# A nanobody interface on a Bacillaceae thioredoxin family protein

The nanobody covered a mixed surface of helices and loops on a thioredoxin family protein from Bacillaceae, where exposed hydrophobic side chains lay among charged ones. All structures, and all gains, losses and ties described here, were computed rather than measured.

Target sequence: MDKVYFYTKENCSLCDDAEAFLEMFQQDYEFEIEKRDIYTNDDWLEKYHLLIPVITIKDIELDCEHVDYGTLQRTIEDNLPIRKR

Starting nanobody: QVQLVESGGGSVQAGGSLRLSCAASGNVSGILAIGWFRQAPGKEREGVAALDFERGSTYYADSVKGRFTVSLDNAKNTVYLQMNSLKPEDTALYYCAARVPYWDERLGQPMGKIYWGQGTQVTVSA

Here is the predicted structure of the unmutated complex.
């Protein structure tokens, strides 16, 4: 199953919005969400501490300036399989 | 909109000190986090130190802990990076950056925006 990486932290309303978008799209597309709290890993914190929420889909990385409903929808649609029902 | 202007870069010998300044102007009341990144030639940009106002904490990269100190002067809207015991490996272009929320009316949702300074060069000779 394809993985979507979600870099986040606590006390981040933008991160909460991004998570809700991912969970909504997961209803129609087949992927697993791997949630990564940046404060639990020094490498993630060093790379992403000002950029969160960050979502990685295949080779595409979307930071807080790019994580919106429409951009996520297009990126998921273009790169991840439709969920079979 | 936020504008960030760095200053204080320069050349020093190993073991020396420099203090970088980042003066913030514009709509500064909404800044969620502000800090410093650096990029050396041929390397990826890396975080150095930051103040995270959402969490109420300070972050330092392992490579600079104990040597660098980030601080804030609220009256001047200025963030400082005090760099002590400098090493040649600290040679890089240093950027100030701030994360700010804004409401994007076209998208109808809140978004994050990152404002970057122009960068200031720090060169540490052996």
């Amino acid at each position: 199953m394809d993985k979507v990486y979600f870099y986040t932290k606590e006390n981040c309303s933008l991160c909460d919005d991004a998570e809700a978008f991912l969970e909504m799209f997961q209803q129609d597309y087949e992927f697993e969400i791997e949630k990564r709290d940046i404060y639990t890993n020094d490498d993630w914190l060093e790379k992403y501490h000002l950029l969160i929420p960050v979502i990685t889909i295949k080779d595409i990385e979307l930071d807080c300036e790019h994580v919106d409903y429409g951009t996520l929808q297009r990126t998921i649609e273009d790169n991840l399989p439709i969920r079979k029902r | 909109q936020v504008q960030l202007v760095e200053s204080g870069g320069g050349s020093v010998q190993a073991g020396g000190s420099l203090r970088l300044s980042c003066a913030a102007s514009g709509n500064v009341s909404g800044i969620l986090a502000i800090g410093w990144f650096r990029q050396a030639p041929g390397k990826e940009r890396e975080g150095v130190a930051a103040l995270d106002f959402e969490r109420g904490s300070t972050y330092y990269a392992d490579s600079v802990k104990g040597r660098f100190t980030v601080s804030l002067d609220n009256a001047k809207n200025t963030v400082y990076l005090q760099m002590n015991s400098l090493k040649p490996e600290d040679t890089a272009l240093y950027y100030c950056a701030a994360r700010v929320p804004y409401w994007d009316e076209r998208l109808g949702q809140p978004m994050g925006k990152i404002y970057w300074g122009q960068g200031t060069q720090v060169t540490v000779s052996a």

Residues were numbered sequentially along each chain, without an antibody numbering scheme. All changes were in the binder, and each variant was built on and compared with the running best.

## CDR2 and the end of CDR3

The variant combining S57I and Y59R in CDR2 ranked better and became the running best. Binder S57 had only grazed target Y39, whereas isoleucine packed against it. Binder Y59 had lain against target L45, E46 and H49, while arginine contacted Y39 and L45. Fuller coverage of the tyrosine ring may have helped, although neither change was tested alone.

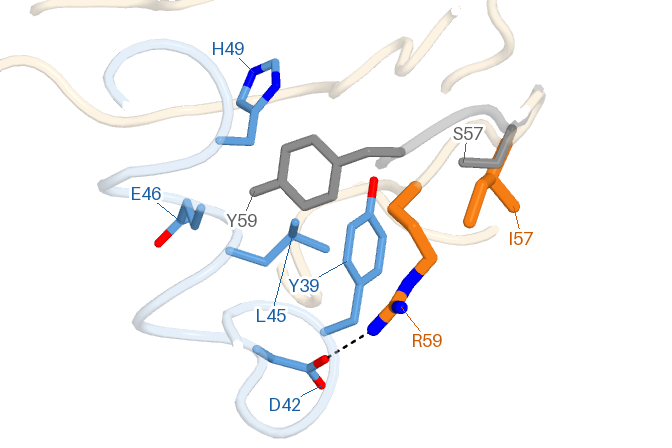
S57I and Y59R near target Y39, L45, E46 and H49, with old side chains in gray, new ones in orange and target residues in blue. Throughout, dashed lines are the polar contacts of just the one model drawn; the description keeps to bonds found in a majority of the models.

I114N, in CDR3, was far inferior by the score. The isoleucine had packed against target L50, L51, C64 and E65 and formed a backbone hydrogen bond with E65. With asparagine, no reliable binding pose emerged. A polar amide was probably a poor match for this largely hydrophobic patch.

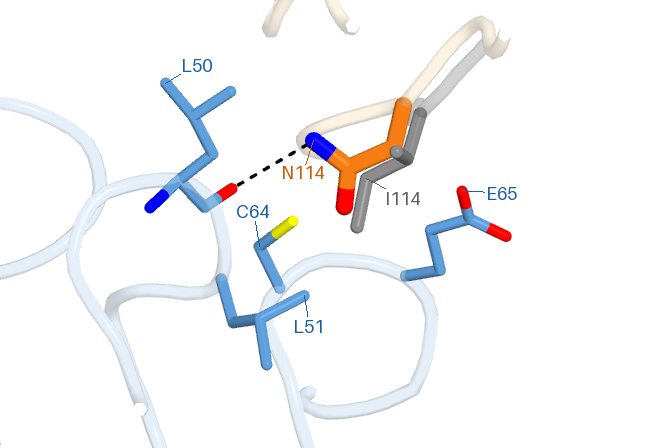
I114N beside target L50, L51, C64 and E65.

With E54I in CDR2, the design ranked far worse and could not be placed confidently on the target. The glutamate had formed a salt bridge with target K9. Isoleucine offered no charge to pair with that lysine, which plausibly explained the loss.

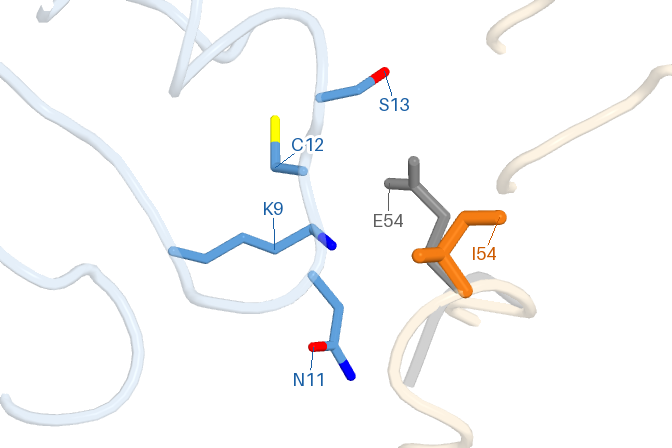
E54I laid onto the earlier design's pose, near target K9, N11, C12 and S13.

The CDR2 pair L51Q and D52N ranked far worse, leaving the pose uncertain. Binder L51 had scarcely reached target H49, but binder D52 had packed against target K9 and Y39, with a salt bridge to the first and a hydrogen bond to the second. Removing that charge was a likely cause, though the glutamine might also have disturbed the nanobody itself.

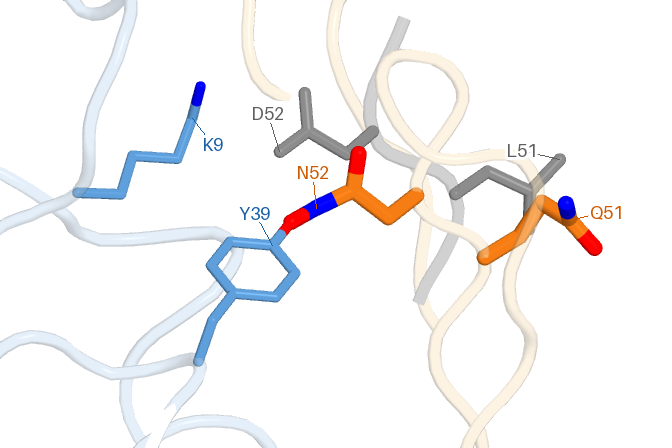
L51Q and D52N, with target K9 and Y39.

Combining G112K and I114Y in CDR3 gave a variant far inferior by the score, with no dependable pose. Binder G112 had made a backbone-to-backbone hydrogen bond with target C64, and binder I114 had occupied the neighbouring hydrophobic patch. Both replacements were larger, and either could have crowded this close approach.

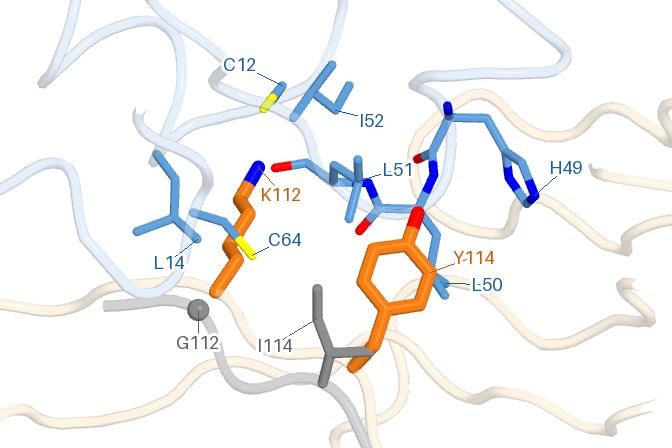
G112K and I114Y laid onto the earlier design's pose, near target L14, L50, L51 and C64.

## CDR3 and the surface around target H49 and L50

L107I with I114V was superior by the score, and both changes were carried forward. Binder I107 packed against target D68, as the leucine had. Binder V114 retained the contact with target L50 and the backbone hydrogen bond to E65, but no longer packed on L51, C64 or E65. The contacts did not explain the gain.

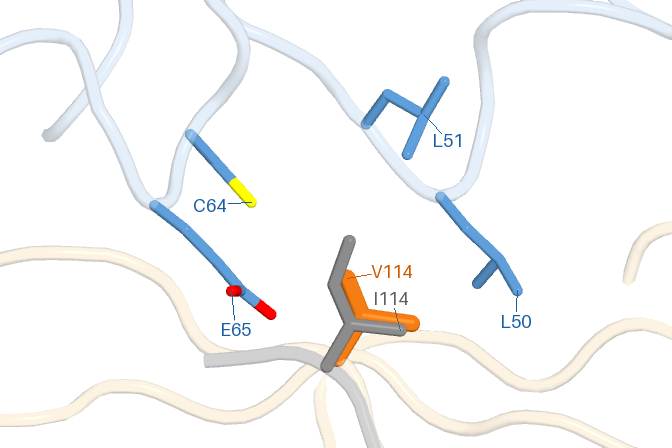
I114V beside target L50, L51, C64 and E65.

R55Y in CDR2 together with R99M in CDR3 ranked far worse, and no convincing complex was predicted. Binder R55 had rested on target N11 and Y39. Binder R99 had packed on target L50 and hydrogen-bonded to the backbone of H49. Methionine lacked the arginine's hydrogen-bond donors, but its effect could not be separated from that of the tyrosine.

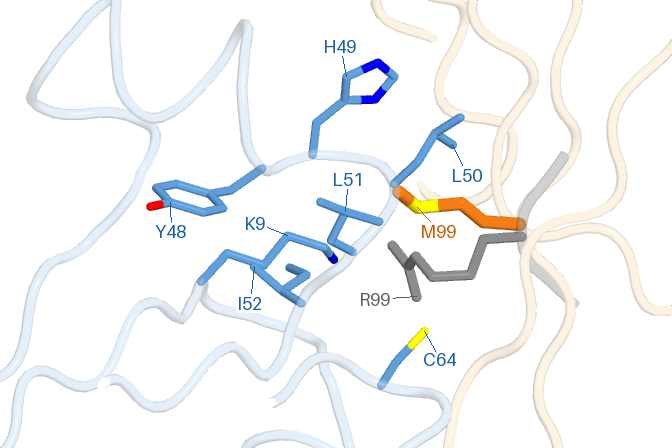
R99M laid onto the earlier design's pose, near target K9, H49, L50 and I52.

A50M in CDR2 with V114I left the ranking about the same, and neither was retained. Methionine extended the alanine's contact with target H49 to L45 and E46, and isoleucine regained target L51 and C64. Meanwhile, binder G47 in the framework lost its backbone hydrogen bond to target E46, which may have offset the added packing.

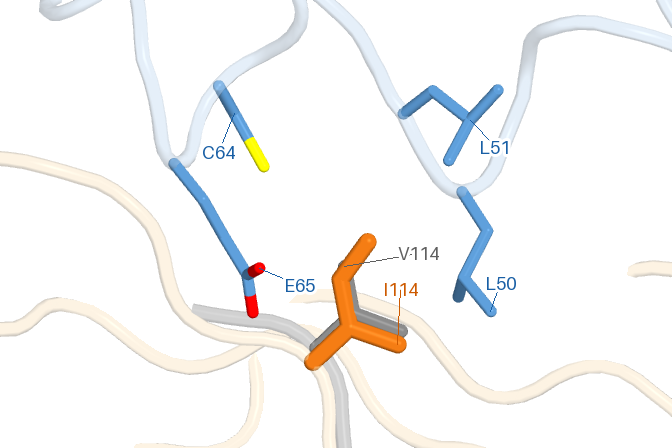
V114I with target L50, L51, C64 and E65.

The CDR3 pair R99K and G112A was roughly level by the score and was not adopted. Lysine kept the packing on target L50, added C64, and hydrogen-bonded to the backbone of I52 rather than H49. Alanine lost the glycine's backbone bond to target C64 and only brushed L14, C64 and E65. The tie could have reflected either small effects or opposing ones.

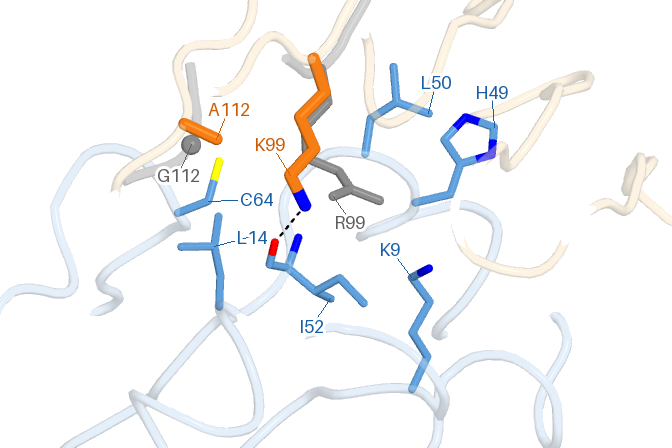
R99K and G112A near target L14, H49, L50, I52 and C64.

## The loop at target C64 and the flanking CDR2 contacts

R55Y paired with M111V ranked far worse. Tyrosine contacted target E10 and Y39, where arginine had contacted N11 and Y39. Binder M111 in CDR3 had lain along target E65, H66, V67 and D68, but the shorter valine made only glancing contacts. Lost reach may have mattered, although R55Y had also been present in an earlier variant that ranked far worse.

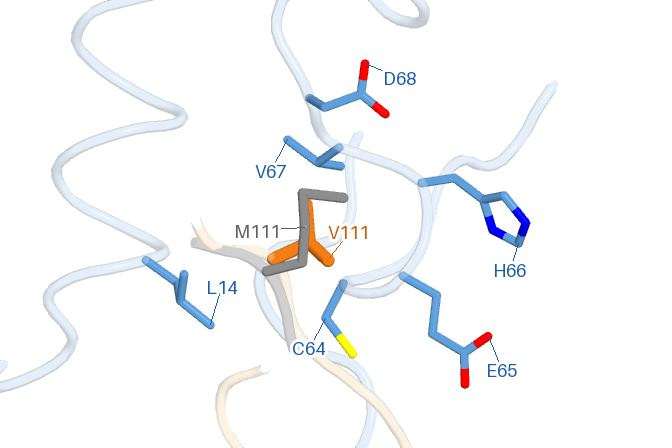
M111V beside target E65, H66, V67 and D68.

On its own, G112A was superior by the score and joined the running best. Packing against target C64 replaced the glycine's backbone hydrogen bond. Binder R99 now packed on target I52 and bonded to its backbone instead of that of H49, and it was no longer near the like charge of target K9. Binder K113 also gained contact with target E65. A methyl group apparently suited this tight site, suggesting that R99K had cancelled its benefit earlier.

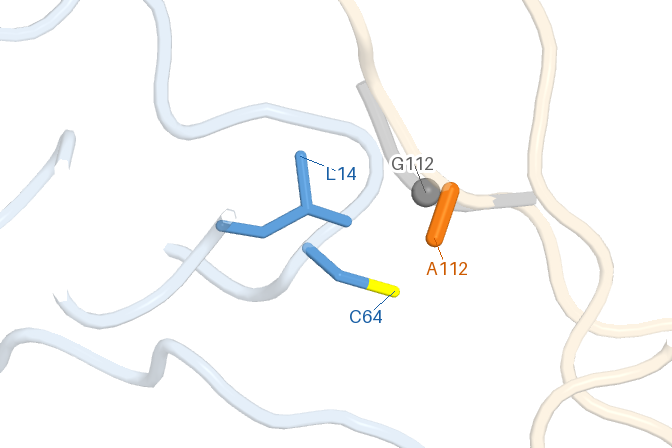
G112A with target L14 and C64.

D52N with V114I was far inferior by the score. Asparagine made no stable target contact, giving up the aspartate's interactions with K9 and Y39, and binder E54 lost its own salt bridge to target K9. Isoleucine packed on target C64 and E65 instead of L50. Since I114 had been tolerated in earlier designs, the lost charge was the likelier cause.

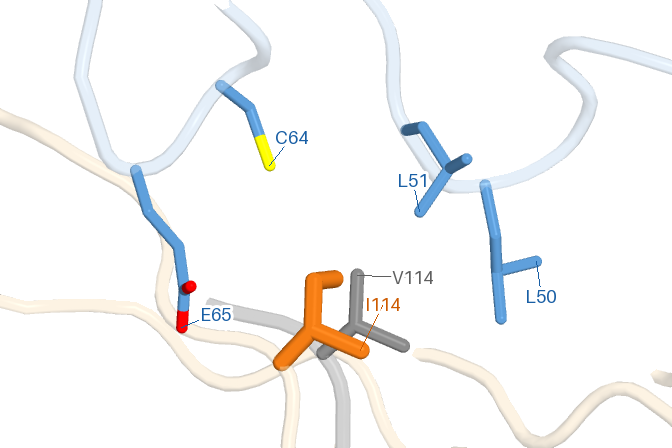
V114I next to target L50, L51, C64 and E65.

## The centre and rim of the interface

Introducing prolines through A33P in CDR1 and A50P in CDR2 produced a variant that ranked worse. Binder position 33 remained marginal, skimming target L50 but no longer H49, and position 50 went from packing on target H49 to hardly meeting it. The salt bridge between binder D52 and target K9 also disappeared. Proline restricts the backbone and lacks an amide hydrogen, so it may have distorted the support for these loops.

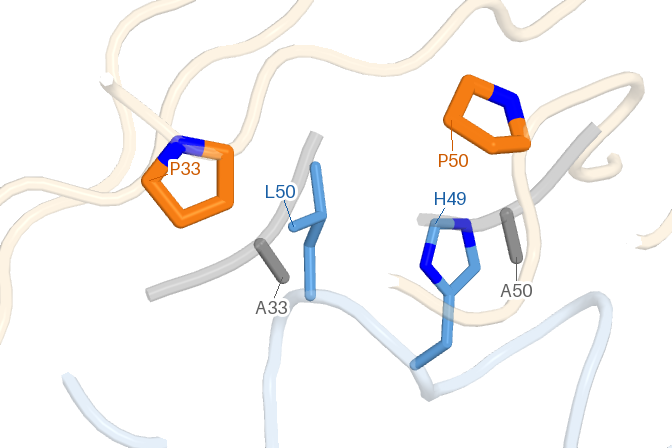
A33P and A50P near target H49 and L50.

R99N with V114I ranked far worse. Asparagine hydrogen-bonded to the backbone of target L50, but lost the arginine's packing on L50 and I52 and its bond to the I52 backbone. Isoleucine contacted target L51, C64 and E65 in place of L50. Neither position now packed on that leucine, and asparagine was probably too short to replace arginine, though the changes were not separated.

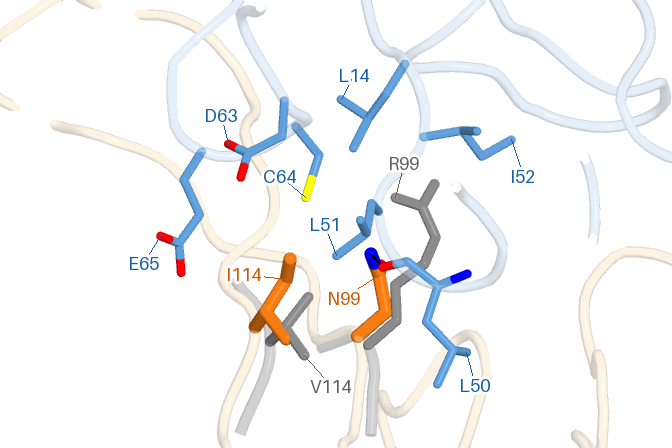
R99N and V114I with target L50, L51, I52, C64 and E65.

For R59K with M111Y, the ranking was essentially unchanged, and the running best stood. Lysine kept contact with target L45 and added Y39, but lacked the salt bridge to target D42 that arginine made in the running best. Tyrosine gave up the methionine's contact with target V67, packed on E65, H66 and D68, and hydrogen-bonded to D68. These gains and losses may have balanced.

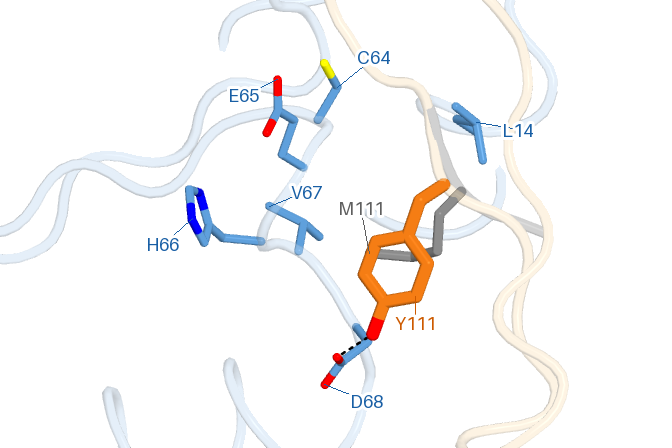
M111Y along target E65, H66, V67 and D68.

Y102R, in CDR3, was inferior by the score. Neither side chain made lasting contact with the target, although binder E54 lost its packing on target N11. Direct contacts did not account for the decline, and an effect on loop shape remained possible.

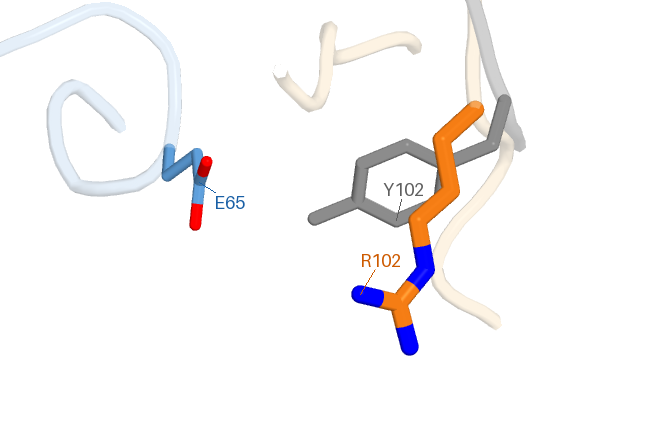
Y102R with target E65.

## What the target favored

The best design overall carried S57I, Y59R, L107I, G112A and I114V. It ranked far better than the starting nanobody, and its interface was predicted with confidence.

Final nanobody: QVQLVESGGGSVQAGGSLRLSCAASGNVSGILAIGWFRQAPGKEREGVAALDFERGITRYADSVKGRFTVSLDNAKNTVYLQMNSLKPEDTALYYCAARVPYWDERIGQPMAKVYWGQGTQVTVSA

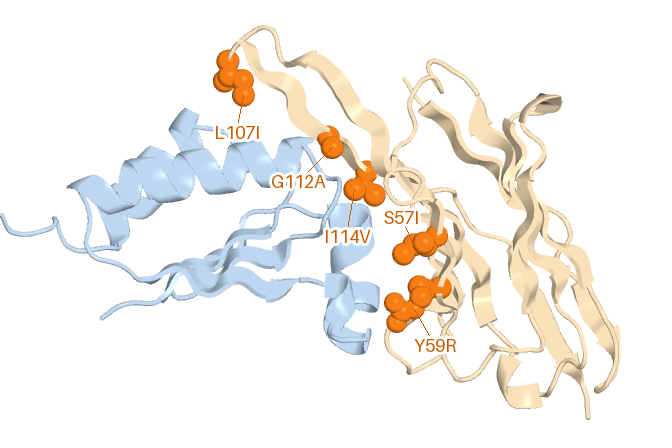
The whole final complex, with the target in pale blue, the binder in pale orange and side chains that differ from the start as orange spheres.

In CDR2, the predictions favored acidic side chains at binder positions 52 and 54, both paired with target K9. They also favored covering target Y39 with binder R55 and I57, alongside a long, basic residue at position 59 near target D42 and L45.

In CDR3, they favored arginine at 99, reaching target L50 and the I52 backbone, and a large side chain at 111 along the loop ending at target D68. Alanine suited position 112 against target C64, and valine or isoleucine suited position 114, beside target L50 and hydrogen-bonded through the backbone to E65.

The predictions argued against neutralizing the acidic pair, placing asparagine at 114 or replacing Y102 with arginine. On the less direct evidence of paired changes, they also disfavored tyrosine at 55, methionine or asparagine at 99, valine at 111, added bulk at 112 and 114 together, and prolines at 33 and 50.